Q: What surface does this minibinder cover on its target, a DUF3077 domain-containing protein from Salinicola?

Target: MSQNITQPSIITLMRAADFEQISLVTTTRTFSICMNHNSAIAFGLEAAISRAVDAGECDGNTLQQMHAGAQLLAERLRQQARDMEELTGTLAALQSKARSHE

Starting binder: MSIEELREEIREGDPEVRKVVALVFRPKIRYFPISREEIKELFRSHVRAVIEEAGLEELTEEERERLLEEAGDFIDILIEDGYLPVR

Predicted complex (target, then binder):
Amino acid sequence: MSQNITQPSIITLMRAADFEQISLVTTTRTFSICMNHNSAIAFGLEAAISRAVDAGECDGNTLQQMHAGAQLLAERLRQQARDMEELTGTLAALQSKARSHE
Amino acid sequence: MSIEELREEIREGDPEVRKVVALVFRPKIRYFPISREEIKELFRSHVRAVIEEAGLEELTEEERERLLEEAGDFIDILIEDGYLPVR
Repeated sequence: MSQNITQPSIITLMRAADFEQISLVTTTRTFSICMNHNSAIAFGLEAAISRAVDAGECDGNTLQQMHAGAQLLAERLRQQARDMEELTGTLAALQSKARSHE
Repeated sequence: MSIEELREEIREGDPEVRKVVALVFRPKIRYFPISREEIKELFRSHVRAVIEEAGLEELTEEERERLLEEAGDFIDILIEDGYLPVR
């Protein structure tokens, strides 16, 4: 039962399968919060558009504000999707390396 | 491991390892106000969770504290060497 314990380092620990799982949990929580913020932006845009439709008019300042909000939301979604895709690919590569050393 | 040994391992070793840490923390830095010390504490908490889930209960308290110190050094190196941009 007893085995000599190799003195672990932070690099060795980062190759453990549990590091991958916990990295996913941490990242998922971060992106969940980001999605709530994106939802708030989208809700504000929908409300502004709904008021303009009900009124049958939209002045230029309101249109500019809606355009800015839509640009912000689009850029946030694009970058956050890229961030998640890169993490998923990197974790898959680490998981593949761990299996080949077993 | 010394800070300089760790820096060399990060630069010359498996690049996926430093990429995972950068990717895990990049959304936090990009979208939230978070300080360098907060990043280090979050990574230490991450390492604690990995130790518990991997079943490394045989670590002494001294070994555990050394790993947590290395975690902080790892983040410092990522920031200092440009792998993890901060505000």

A: It covers a mostly helical surface. Target Ile10, Met14, Phe19 and Leu87 offer nonpolar patches, bordered by charged residues such as Asp83, Glu86 and Lys97. All structures and effects here come from calculations on the interface, not from experiments.

Q: Each design changes the running best, initially the starting binder. What does p.Leu6Val do? Leu6, in the binder's first helix, rests against target Ile10 and Ile11.

A: It is computed to be unfavorable. Valine keeps no steady contact, probably because it is too short to reach those isoleucines.

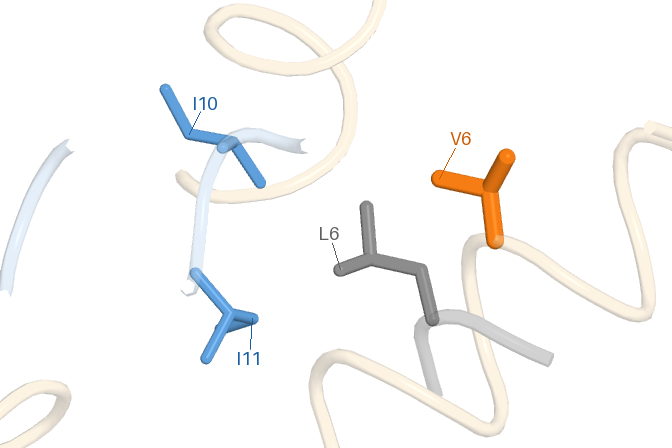
Binder change p.Leu6Val near target Ile10 and Ile11, with the old side chain gray, the new one orange and target residues blue. Dashes in these pictures mark polar contacts in a single prediction; the discussion ignores those that don't recur across predictions.

Q: And p.Val24Met/p.Arg66Glu? Val24, in the binder's second helix, meets target Ser23 and Thr26; Arg66, in its fourth, hydrogen-bonds to the backbone of target Pro8.

A: Predicted affinity falls. Methionine keeps only Ser23, and glutamate, which cannot donate that hydrogen bond, makes no lasting contact. Either loss could be responsible.

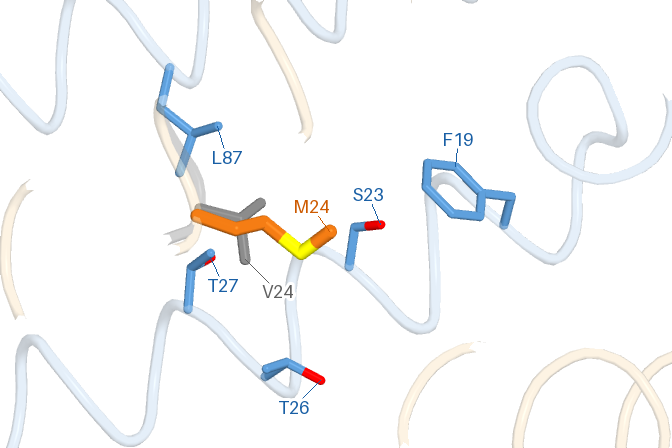
Binder change p.Val24Met near target Ser23 and Thr26.

Q: What about p.Leu23Phe? Leu23 lies in the binder's second helix, against target Glu86 and Leu87.

A: This scores below the running best. Phenylalanine touches the same residues, but the binder's first helix loses some contact with target Ile10 and Ile11. The rigid ring may fit less comfortably.

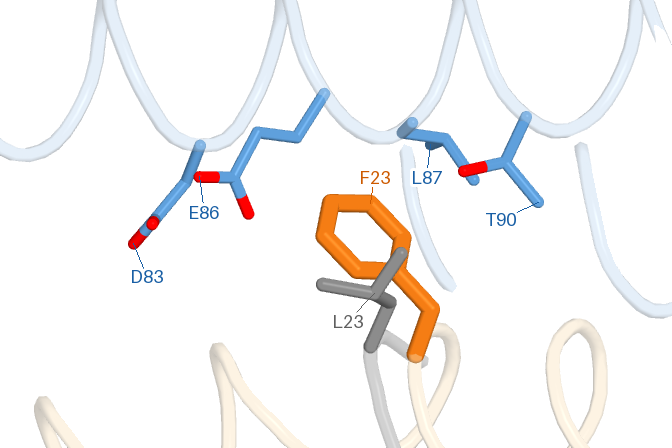
Binder change p.Leu23Phe near target Glu86 and Leu87.

Q: How does p.Val20Leu/p.Val24Leu fare? In the same helix, Val20 touches target Phe19, and Val24 touches target Ser23 and Thr26.

A: It is predicted to bind better and becomes the running best. Leu20 adds target Glu20, Ser23, Leu91 and Leu94, while Leu24 keeps the valine's partners. Longer side chains plausibly bury more nonpolar surface, though neither change appears alone.

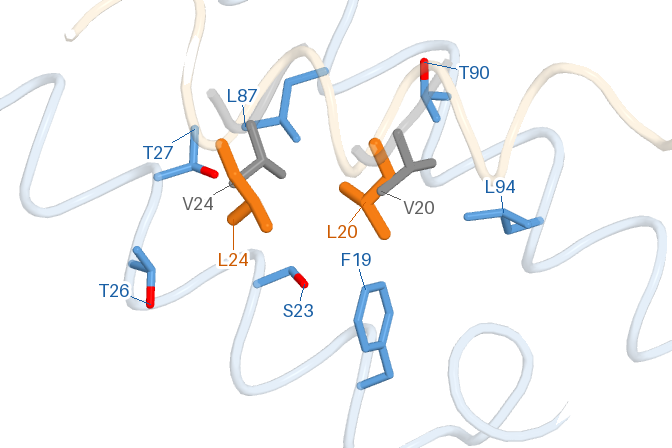
Binder changes p.Val20Leu/p.Val24Leu near target Phe19, Ser23, Thr26 and Leu94.

Q: What happens with p.Tyr31Asn? Tyr31, late in the binder's second helix, now leans on target Arg76 and Gln80.

A: It is predicted to be harmless but no gain, so tyrosine stays. Asparagine hydrogen-bonds to both residues and touches target Cys34, perhaps making up for the lost ring.

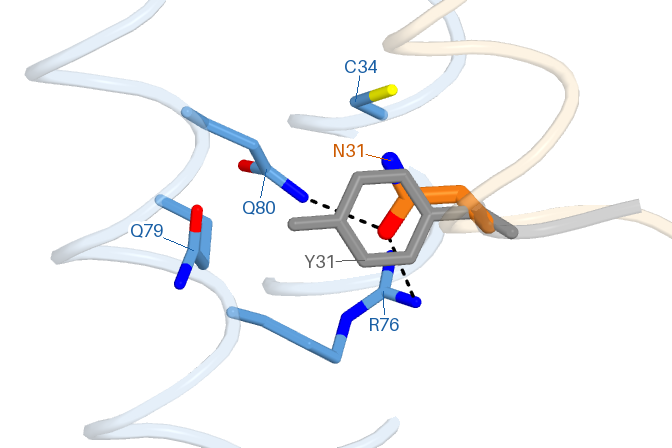
Binder change p.Tyr31Asn near target Cys34, Arg76 and Gln80.

Q: And p.Lys28Gln/p.Arg66Phe? Lys28, in that helix too, hydrogen-bonds to target Thr30; binder Arg66 currently has no stable partner.

A: The pair is computed to be unfavorable. Glutamine preserves the hydrogen bond, and phenylalanine only grazes target Gln7 and Pro8. The contacts offer no clear explanation.

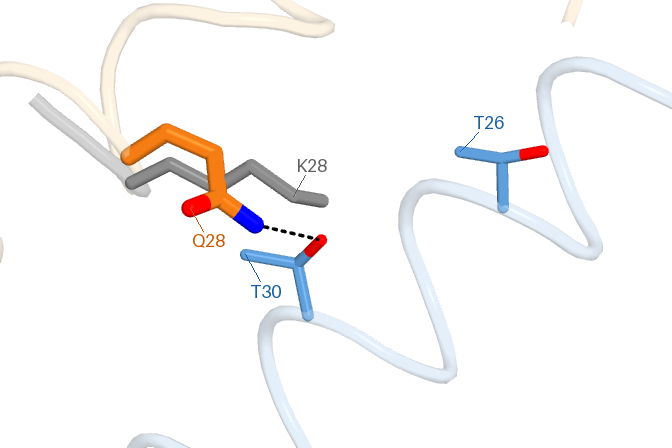
Binder change p.Lys28Gln near target Thr26 and Thr30.

Q: What of p.Val50Leu/p.Leu56Trp? Val50, in the binder's third helix, sits among target Leu13, Asp18, Phe19 and Ile22. Leu56, in the following loop, brushes target Leu13.

A: Predicted affinity falls. Tryptophan contacts target Pro8, Thr12 and Leu13, but Leu50 loses Asp18, and binder His46 loses its hydrogen bond to target Ser23. The added bulk may displace the helix.

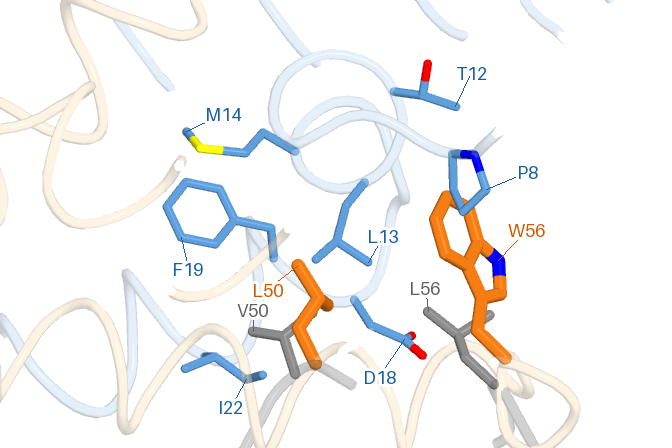
Binder changes p.Val50Leu/p.Leu56Trp near target Pro8, Leu13, Asp18 and Phe19.

Q: How about p.Leu23Gly? Binder Leu23 now contacts target Glu86, Leu87 and Thr90.

A: That is predicted to be very harmful. Glycine hardly reaches even Leu87. Removing the side chain likely leaves a gap, and glycine also tends to destabilize helices.

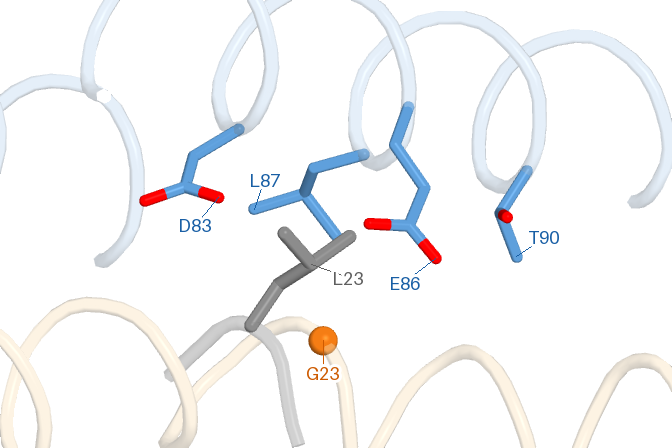
Binder change p.Leu23Gly near target Glu86, Leu87 and Thr90.

Q: What does p.Val17Leu do? Val17, early in the binder's second helix, touches target Met14.

A: It scores above the running best and is carried forward. Leucine keeps Met14 and extends to target Arg15. Its extra reach and greater preference for helices may both contribute.

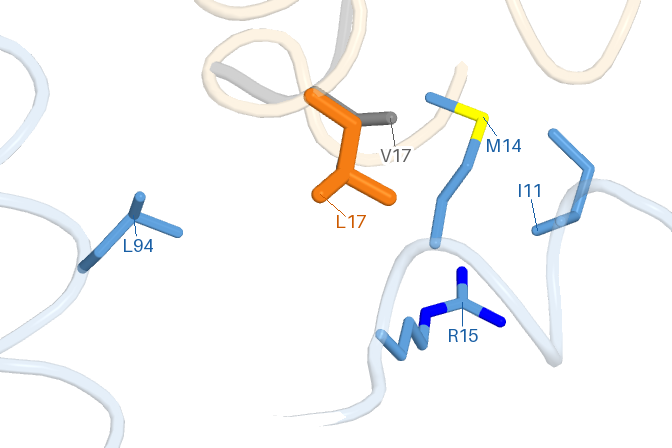
Binder change p.Val17Leu near target Met14 and Arg15.

Q: And p.Lys19Phe? Lys19, in the same helix, only skims target Glu86 and Thr90.

A: The design is predicted to bind much worse. Phenylalanine just brushes Thr90. Contacts explain little here, but lysine's positive charge may matter near the acidic Glu86.

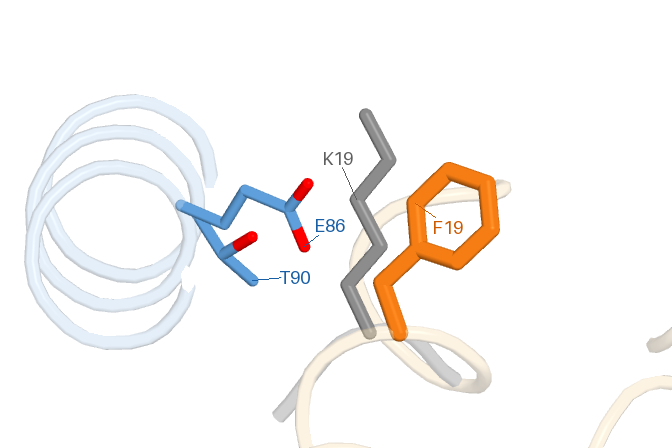
Binder change p.Lys19Phe near target Glu86 and Thr90.

Q: What about p.Leu23Trp/p.Arg66Glu? Here binder Leu23 meets target Asp83, Glu86 and Leu87, while binder Arg66 hydrogen-bonds to target Gln7.

A: It scores far below the running best. Tryptophan keeps the same neighbors, and glutamate loses the bond. An oversized ring would fit the phenylalanine result at position 23, but the two effects cannot be separated.

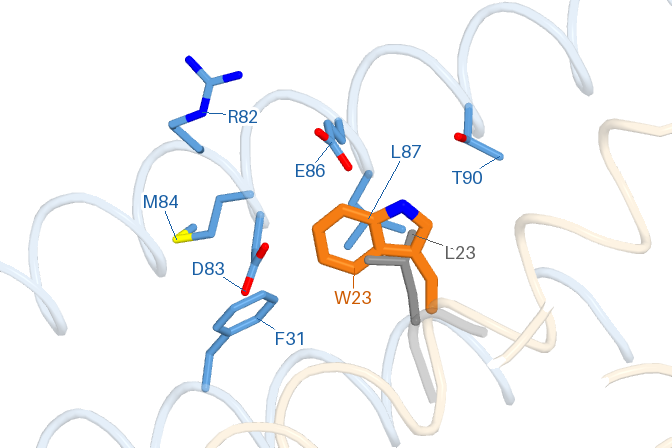
Binder change p.Leu23Trp near target Asp83, Glu86 and Leu87.

Q: How does p.Glu16Asp/p.Pro27Met fare? Both are in the binder's second helix. Glu16 forms a salt bridge with target Lys97 and touches Thr90, Ala93 and Leu94; Pro27 touches target Thr30.

A: Predicted affinity rises, making this the running best. Aspartate keeps the salt bridge, Thr90 and Leu94. Methionine reaches target Phe31, Cys34, Gln80, Asp83 and Met84. Filling that space and removing a helix-bending proline could explain the gain, although aspartate may contribute.

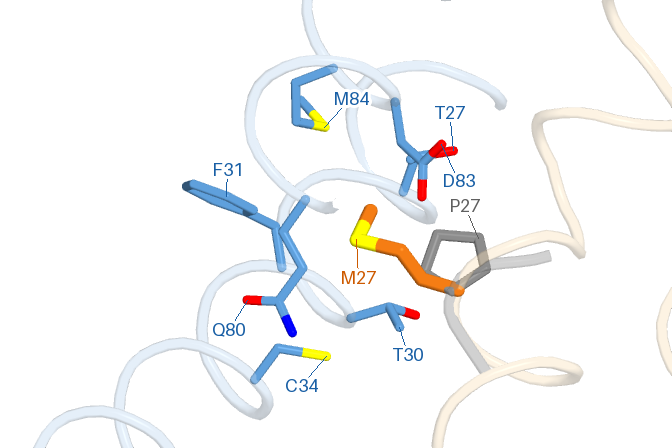
Binder change p.Pro27Met near target Phe31, Cys34 and Met84.

Q: And p.Leu23Arg/p.Glu63Gln? Binder Leu23 rests on target Glu86 and Leu87; Glu63, in the binder's fourth helix, grazes target Pro8.

A: This is computed to be strongly unfavorable. Gln63 gains a backbone hydrogen bond with target Gln7, but arginine leaves Leu87 and only skims Glu86 and Thr90, forming no salt bridge. Lost nonpolar contact is a likely cause, though not an isolated one.

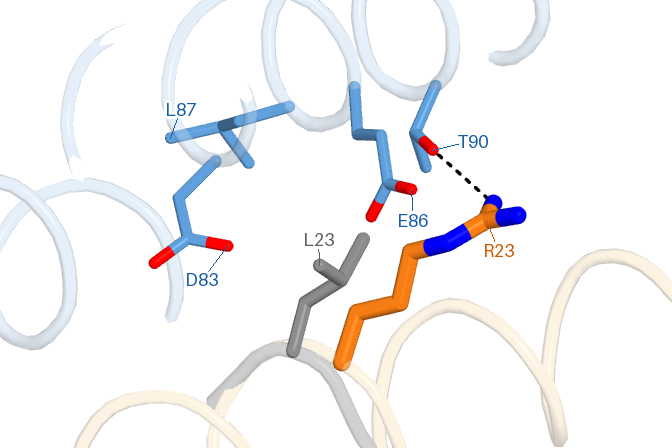
Binder change p.Leu23Arg near target Glu86, Leu87 and Thr90.

Q: What happens with p.Leu24Met/p.Val50Ser? Binder Leu24 contacts target Ser23 and Thr26, and binder Val50 contacts target Leu13, Asp18, Phe19 and Ile22.

A: The design is predicted to bind worse. Methionine trades Thr26 for target Phe19 and Ile22, while serine keeps only Leu13 and Phe19. A small polar group probably suits this largely nonpolar site poorly, but either change could be costly.

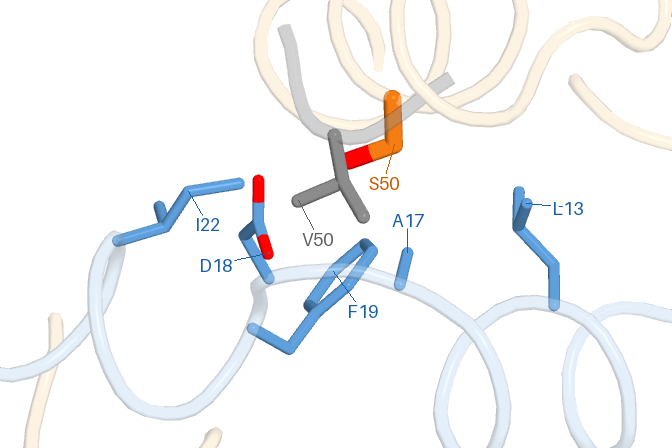
Binder change p.Val50Ser near target Leu13, Asp18, Phe19 and Ile22.

Q: What of p.Lys19Glu/p.Glu53Asp? Binder Lys19 brushes target Thr90; Glu53, in the binder's third helix, lies against target Asp18 and Ile22.

A: Predicted affinity falls sharply. Glu19 still only brushes Thr90, and the shorter Asp53 loses steady contact. Both that loss and the charge reversal near the target's acidic patch may count.

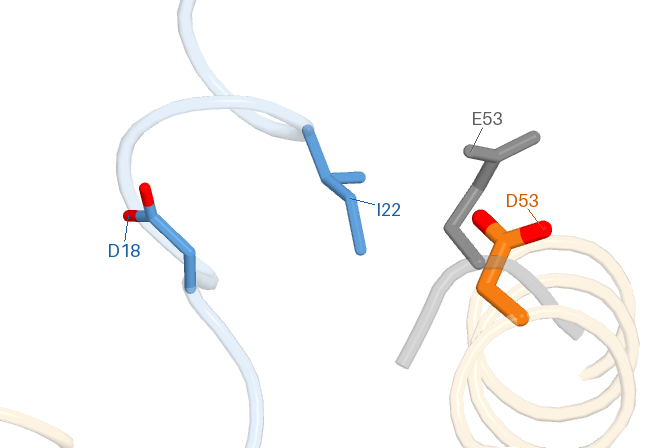
Binder change p.Glu53Asp near target Asp18 and Ile22.

Q: And p.Phe32Tyr? Phe32, in the loop after the binder's second helix, touches target Ile33, Cys34 and His37.

A: It is predicted to be harmful. Tyrosine gains a hydrogen bond to His37 and keeps Ile33, but loses Cys34. Accommodating the hydroxyl may shift the ring.

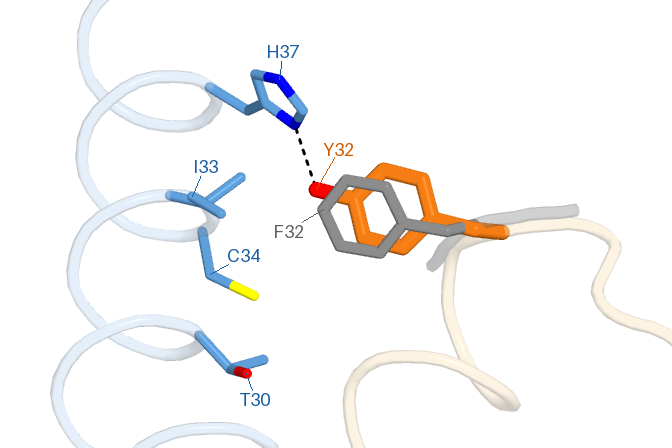
Binder change p.Phe32Tyr near target Ile33, Cys34 and His37.

Q: How about p.Met27Tyr? Binder Met27 nestles among target Phe31, Cys34, Gln80, Asp83 and Met84.

A: That scores far below the running best. Tyrosine retains only Phe31 and Asp83. A stiff ring presumably cannot follow the recess as flexible methionine does.

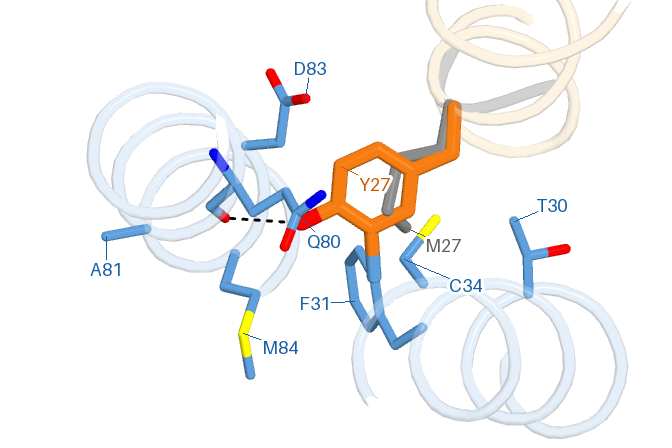
Binder change p.Met27Tyr near target Phe31, Cys34, Asp83 and Met84.

Q: What does p.Ala54Lys do? Ala54, in the binder's third helix, touches target Asp18 and hydrogen-bonds to it through the backbone.

A: It is predicted to bind much worse. Despite its opposite charge, lysine loses Asp18 and contacts target Leu13 instead. The close approach probably needs a small side chain.

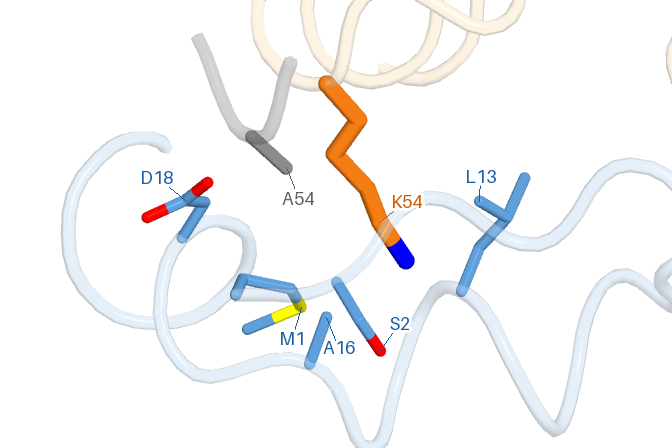
Binder change p.Ala54Lys near target Leu13 and Asp18.

Q: Which design is best overall?

A: The one carrying p.Glu16Asp/p.Val17Leu/p.Val20Leu/p.Val24Leu/p.Pro27Met, all in the binder's second helix. Its modelled interface is confident, and it is predicted to bind far better than the start.

Final binder: MSIEELREEIREGDPDLRKLVALLFRMKIRYFPISREEIKELFRSHVRAVIEEAGLEELTEEERERLLEEAGDFIDILIEDGYLPVR

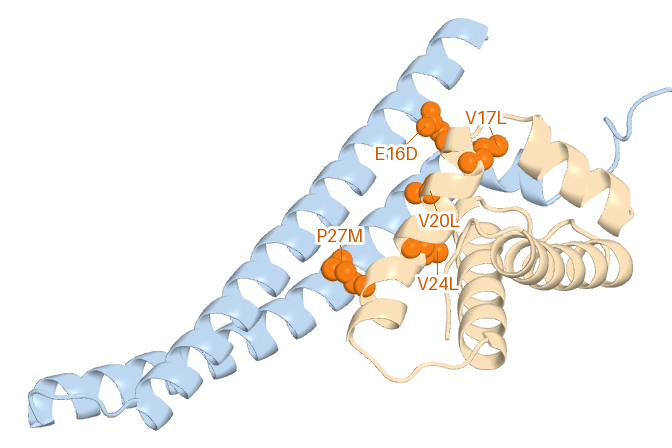
The final complex, with the target pale blue, the binder pale orange and side chains that differ from the start as orange spheres.

Q: So what does this target want from a binder?

A: The predictions favor a helix lined with fairly long aliphatic side chains. That means leucine at binder position 17 against target Met14, at 20 between target Phe19 and Leu94, at 23 against target Leu87 and at 24 beside target Ser23 and Thr26, plus methionine at 27 near target Phe31 and Met84. The support for 20, 24 and the move to methionine comes from paired changes.

Around that core, they favor keeping binder Leu6, Lys19, Phe32 and Ala54 and, less certainly, Val50 and Glu53. Binder Asp14 and Asp16 pair with target Lys97, and binder Arg26 and Arg30 with target Glu86 and Asp83. Binder position 31 accepts tyrosine or asparagine.

They argue against aromatic rings at binder positions 19, 23 and 27, shrinking 6 or 23, and a long side chain at 54. An added hydrogen bond or a nearby opposite charge does not appear to repay the loss of a close fit.